# Substitutions in a minibinder against a YbaB/EbfC family protein

The target was the YbaB/EbfC DNA-binding family protein from Actinokineospora auranticolor.

Target sequence: MERQIDEWATQVRAKAETYQRLNTEMDSITGTGEAAGGDVRVTVNRAGVVTALELPEQLSGMRGPTLSGEIMRAIQRAQATLGDKVVGLMRERVPEDTASIATTADAYARQFPDVDGESDTPATPTPKPPTTTDDLDSFDANAFRTVFDNPDQF

Starting binder sequence: SGNAFFFILPVLQILAQVIQQFKSGKLDKKSQEKAIKEFIKIAEDNGYPEVAKKLRKIAKKRPSPKELIKELIKVFSKVKDFGDPFKDLAKQLQ

All structures and effects on binding described here came from computation rather than measurement.

## Helices 1 and 5

Candidate 1 introduced Leu9→Phe, Pro85→Asp and Gln92→Lys into the starting binder and was expected to reduce affinity sharply. Originally, Leu9 packed against target Tyr19, Gln20 and Asn23, Pro85 lay against target Lys15, Tyr19 and Asp97, and Gln92 hydrogen-bonded to target Gln4 and Gln11. The candidate could not be placed reliably on the target. Crowding by the phenyl ring or repulsion between binder Asp85 and target Asp97 may have contributed. The starting binder remained the working design.

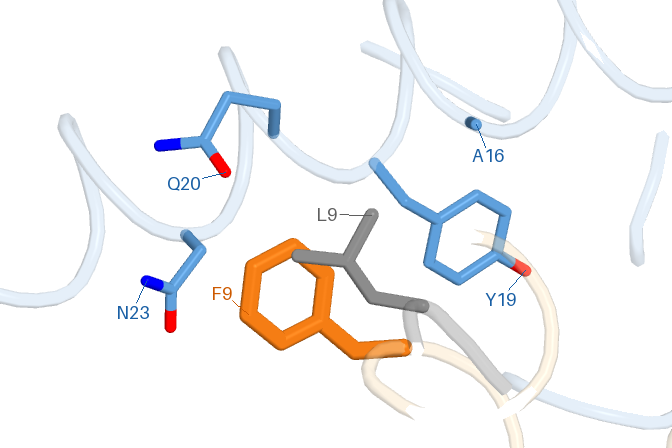
Leu9→Phe is shown near target Ala16, Tyr19, Gln20 and Asn23, with the old side chain gray, the new one orange and target residues blue. These views use one predicted model apiece and draw its polar contacts as dashes; a bond that most other predictions lack is treated as absent in the text.

Candidate 2 combined Ile8→Lys and Pro10→Gln in helix 1, and was expected to enhance affinity. Ile8 had packed against target Tyr19. Lysine kept that contact and added packing and a salt bridge with target Asp97, plus a hydrogen bond to target Ser100. Its long hydrocarbon stem and charged tip plausibly suited an aromatic ring beside an acid. Position 10 made no lasting contact in either form, although removing a helical proline may also have helped. Binder Phe5 gained target Met90, while binder Asp81 and Asp84 lost some contacts around target Ala99, Ser100 and Thr103. This became the working design.

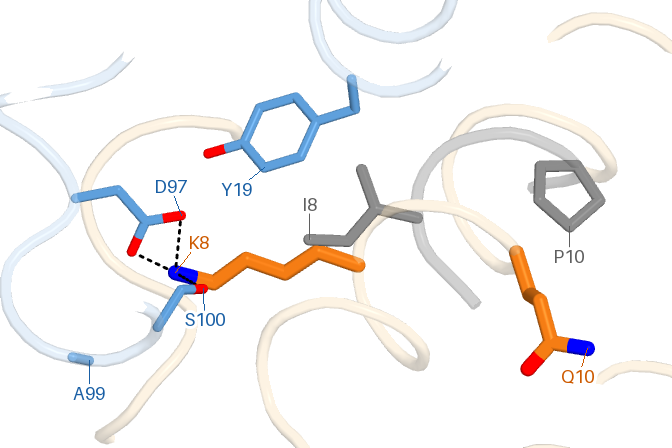
Ile8→Lys and Pro10→Gln are shown with target Tyr19, Asp97, Ala99 and Ser100.

With Gly2→Asn, Ala16→Val and Ile19→Leu, candidate 3 was expected to enhance affinity. Ala16 had only grazed target Val12 and Arg13, whereas valine packed against both, suggesting that it filled spare room. Leu19 kept isoleucine's contacts with target Trp8, Ala9 and Val12, and position 2 stayed peripheral. Binder Phe6 and Leu15 lost packing on target Arg46 and Val12, respectively. All three substitutions were carried forward.

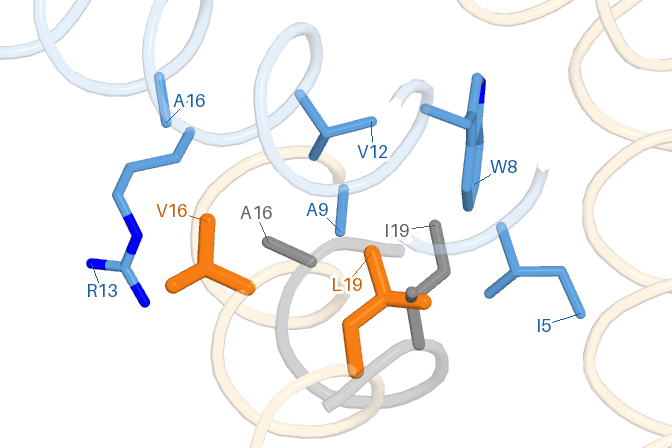
Ile19→Leu and Ala16→Val are shown with target Ile5, Trp8, Ala9, Val12, Arg13 and Ala16.

## The loops and helices 4 and 5

Asn2→Ser, Asp81→Gly and Gln92→Glu, in candidate 4, were expected to leave affinity essentially unchanged. Before and after, these positions only brushed the target, near its Thr103, Ala99 and Gln4, respectively, which may explain their tolerance. The binder shifted and its Phe6 regained target Arg46, but the working design was kept.

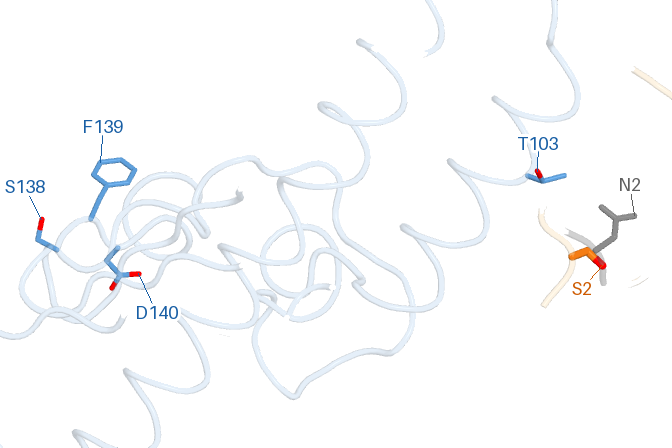
Asn2→Ser is shown near target Thr103, Ser138, Phe139 and Asp140.

Candidate 5 paired Lys70→Ile in helix 4 with Leu89→Ala in helix 5 and was expected to enhance affinity. Neither residue at position 70 held a steady contact, and both residues at 89 packed against target Trp8. The binder repositioned, its Ser1 gaining a hydrogen bond to target Arg110 and its Leu15 recovering target Val12. The smaller alanine may have let it settle differently around the tryptophan, though neither substitution was tested alone. This candidate became the working design.

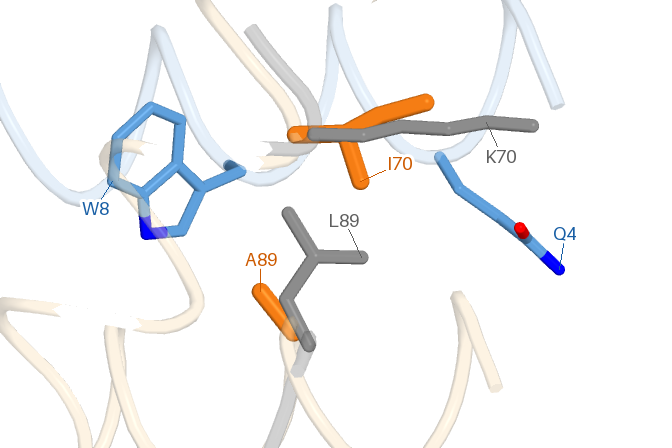
Leu89→Ala and Lys70→Ile are shown with target Gln4 and Trp8.

## The binder's N-terminal end

For candidate 6, carrying Phe5→Met, Phe6→Asp and Ile36→Trp, a large reduction in affinity was expected. Binder Phe5 had packed against target Tyr19, Leu22, Asn23, Met26 and Met90, with a backbone hydrogen bond to target Ser100. Methionine retained only Tyr19, Leu22 and Met26, perhaps because a flexible chain covered this largely hydrophobic patch less fully than a ring. Asp6 lost phenylalanine's glancing contacts, and position 36 stayed off the interface. The binder moved, breaking its Ser1 bond to target Arg110. The candidate was dropped.

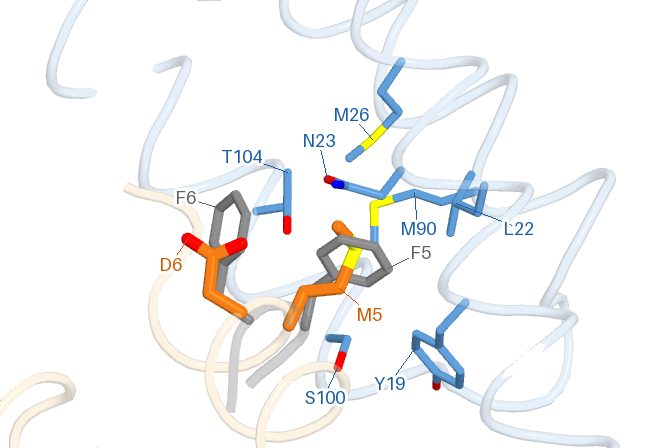
Phe5→Met and Phe6→Asp are shown with target Tyr19, Leu22, Asn23, Met26 and Met90.

Candidate 7 rewrote the N-terminal loop with Ser1→Phe, Asn2→Glu and Asn3→Asp, and was expected to reduce affinity. In a shifted pose, Phe1 traded serine's bond to target Arg110 for packing on target Ala107, Tyr108, Gln111, Phe112 and Val147. Glu2 formed a salt bridge with target Arg46 and a hydrogen bond to target Tyr108, while Asp3 lost a faint contact. These mostly richer contacts did not explain the decline, and the substitutions were not kept.

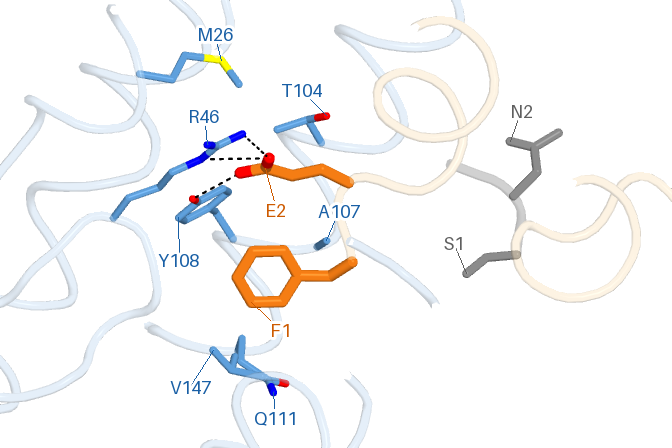
Ser1→Phe and Asn2→Glu are shown near target Arg46, Ala107, Tyr108, Gln111 and Val147, with the old binder overlaid on the new pose.

## Helix 1 and the surface around target Tyr19

Phe5→Tyr, Lys37→Val and Leu93→Ile made up candidate 8, which was expected to reduce affinity. Tyrosine kept most of phenylalanine's packing but hydrogen-bonded to target Asn23 instead of packing on it, and the backbone bond to target Ser100 disappeared. The added hydroxyl may have disturbed the ring's seating. Position 37 remained away from the target, and Ile93 touched target Met1 as leucine had. The working design stood.

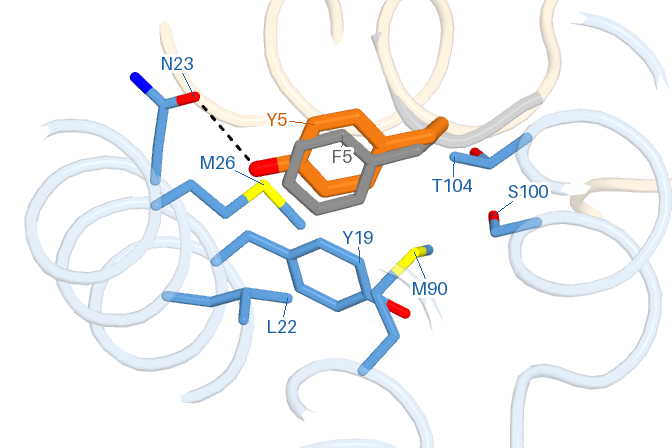
Phe5→Tyr is shown with target Tyr19, Leu22, Asn23, Met26, Met90 and Ser100.

Candidate 9, with Phe5→Leu and Val16→Gln, was expected to reduce affinity greatly. Leucine kept the hydrophobic partners of Phe5 but lost target Asn23 and the Ser100 bond. The longer, polar Gln16 packed on target Arg13 instead of Val12. As the binder shifted, its Ser1, Ala4 and Lys8 lost contacts with target Arg110, Ser100 and Asp97, respectively, suggesting a poorer fit along the helix. Both substitutions were discarded.

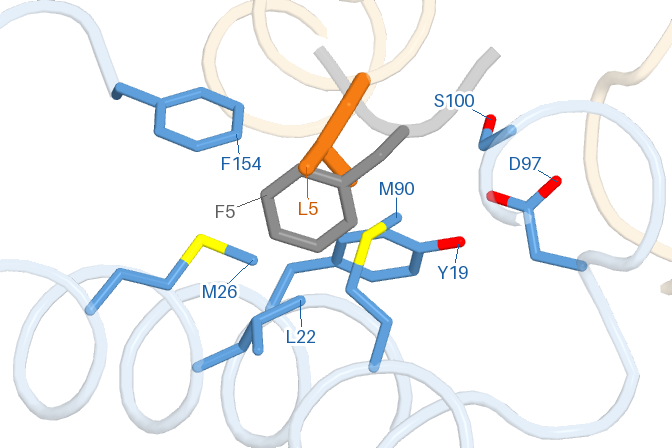
Phe5→Leu is shown with target Tyr19, Leu22, Met26, Met90, Asp97 and Ser100.

A steep fall in affinity was expected from Phe5→Ile and Ile73→Val in candidate 10. The branched isoleucine packed on target Tyr19, Leu22, Met90 and Ser100 but missed Asn23 and Met26, apparently lacking the ring's reach. Val73 still touched target Trp8. The pose changed, costing binder Ser1 its hydrogen bond and binder Lys8 and Pro85 their packing on target Asp97 and Gln11. The working design was retained.

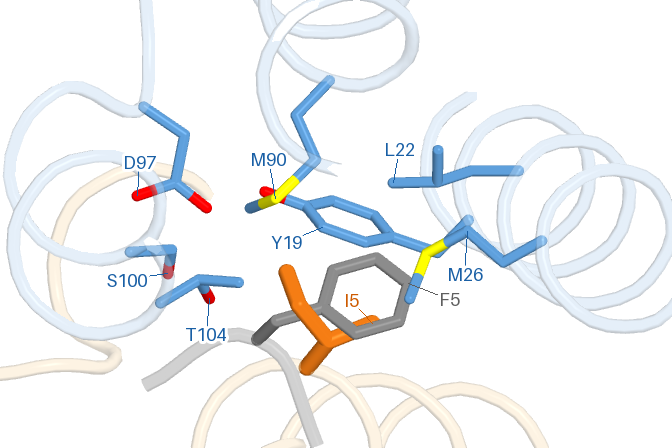
Phe5→Ile is shown with target Tyr19, Leu22, Met26, Met90 and Ser100.

Candidate 11 contained Ala4→Glu, Lys8→Ile and Leu12→Arg and was expected to reduce affinity severely. No dependable complex emerged. Ala4 had fitted against target Ala99 and Ser100, and Leu12 against target Lys15, Ala16 and Tyr19. Larger, charged residues may have crowded both sites, with arginine also facing the positive target Lys15. Isoleucine could not reproduce the salt bridge from Lys8 to target Asp97. None was adopted.

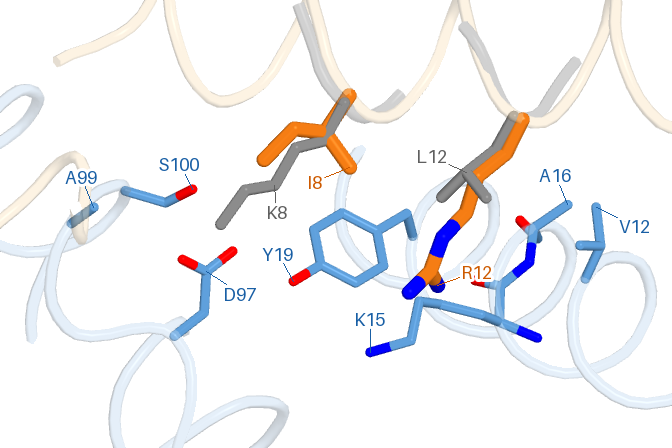
Leu12→Arg and Lys8→Ile are shown near target Lys15, Ala16, Tyr19 and Asp97, with the variant overlaid on the earlier design's pose.

In candidate 12, Phe5→Leu and Glu44→Asn were expected to reduce affinity substantially. Leucine here kept target Tyr19, Met90 and the Ser100 bond and picked up target Phe148, but lost target Leu22, Asn23 and Met26. Position 44, in helix 2, had no stable contact in either form, so incomplete coverage of the Phe5 site was the likelier cause. The candidate was set aside.

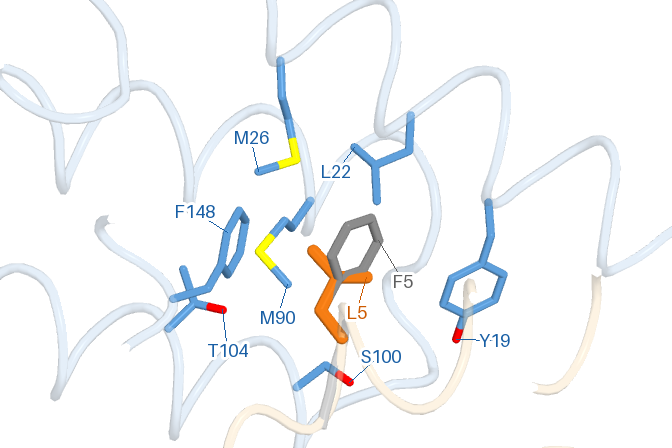
Phe5→Leu is shown with target Tyr19, Leu22, Met26, Met90, Ser100 and Phe148.

Candidate 13 brought together Phe5→Lys, Lys8→Asn and Asp45→Ser, with a large expected reduction in affinity. Lys5 left the hydrophobic patch, probably because burying its charge was costly, and binder Phe6 moved onto target Tyr19, Leu22 and Met26. Asn8 packed on and hydrogen-bonded to target Tyr19 but lost the Asp97 salt bridge. Position 45 still only skimmed target Arg145. The displaced binder also lost contacts at Ser1, Ala4 and Leu9, and was not kept.

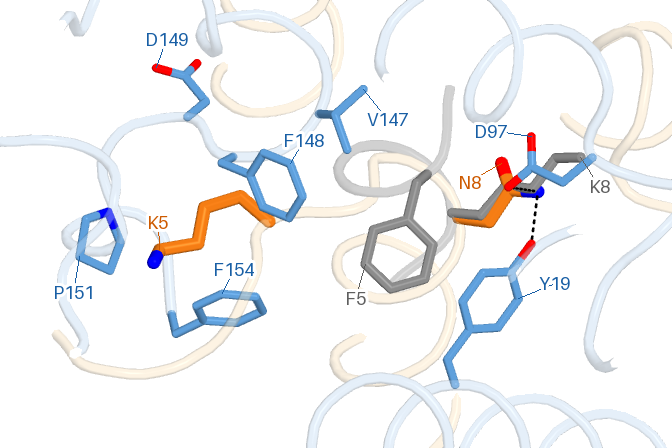
Phe5→Lys and Lys8→Asn are shown near target Tyr19, Asp97, Val147 and Phe148, with the old binder overlaid on the new pose.

Phe5→Ile with Leu9→Lys, candidate 14, was expected to reduce affinity strongly. Isoleucine held only target Tyr19, Leu22 and Met90, again suggesting incomplete coverage. Lys9 preserved leucine's packing on target Tyr19, Gln20 and Asn23 but found no acidic partner. In the altered pose, binder Gln13 gained a hydrogen bond to target Gln20, while binder Ser1, Ala4 and Lys8 lost contacts. The working design stayed in place.

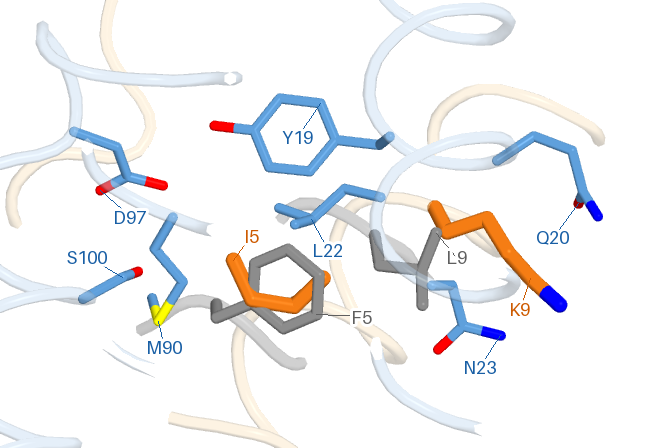
Phe5→Ile and Leu9→Lys are shown with target Tyr19, Gln20, Leu22, Asn23 and Met90.

## The surface around target Val12 and Gln4

Candidate 15 carried Val16→Trp and Gln92→Thr and was expected to reduce affinity. Tryptophan packed on target Ala9 and Arg13 instead of Val12, perhaps being too bulky for valine's place. Thr92 packed on target Gln4, which glutamine had only grazed, but binder Lys8 lost its packing on target Asp97. Neither substitution was retained.

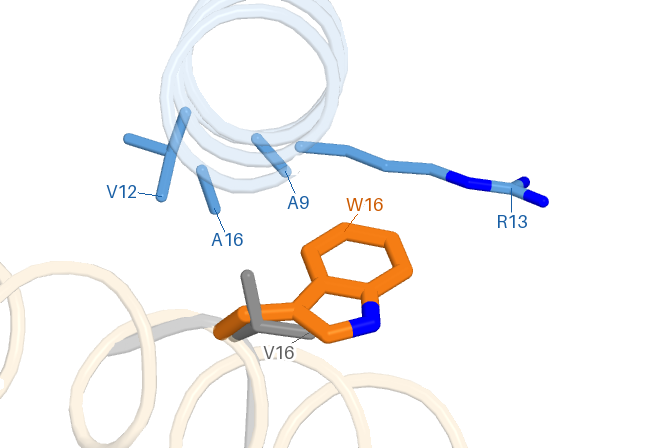
Val16→Trp is shown with target Ala9, Val12, Arg13 and Ala16.

## The resulting interface

Candidate 5 was the best design overall, with a confidently modelled interface and a large expected enhancement of affinity over the start. It carried Gly2→Asn, Ile8→Lys, Pro10→Gln, Ala16→Val, Ile19→Leu, Lys70→Ile and Leu89→Ala.

Final binder sequence: SNNAFFFKLQVLQILVQVLQQFKSGKLDKKSQEKAIKEFIKIAEDNGYPEVAKKLRKIAKKRPSPKELIIELIKVFSKVKDFGDPFKDAAKQLQ

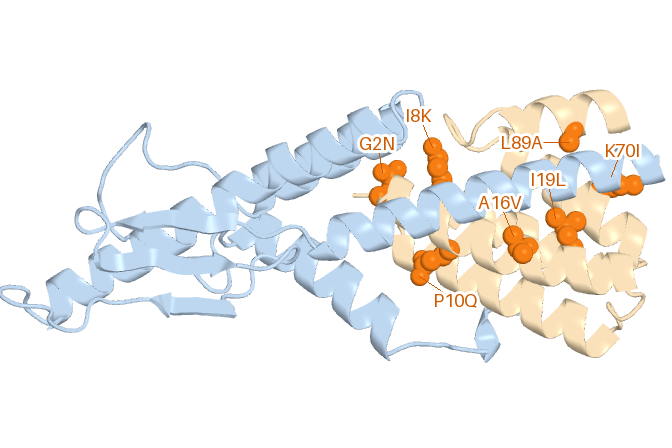
The final complex is shown with the target pale blue, the binder pale orange and side chains that differ from the start as orange spheres.

Because substitutions always came in groups, preferences at single positions remained inferences. The predictions favored a largely hydrophobic face on binder helix 1, with phenylalanine at position 5 covering the patch around target Tyr19, Leu22, Met26 and Met90. Every candidate replacing it fared worse, the one with tyrosine least so. They also favored lysine at 8 beside target Asp97, a small residue at 4, leucines at 9 and 12 against target Tyr19, and compact valine at 16 against target Val12. Target Trp8 was best served by nonpolar neighbors: binder Leu15, Leu19, Ile69, Ile73, Pro85, Phe86 and the small Ala89.

The predictions argued against new charges at binder positions 4, 5, 9, 12 and 85, long or bulky residues at 16, and giving up the hydrogen bond from binder Ser1 to target Arg110 for extra contacts at the N-terminus.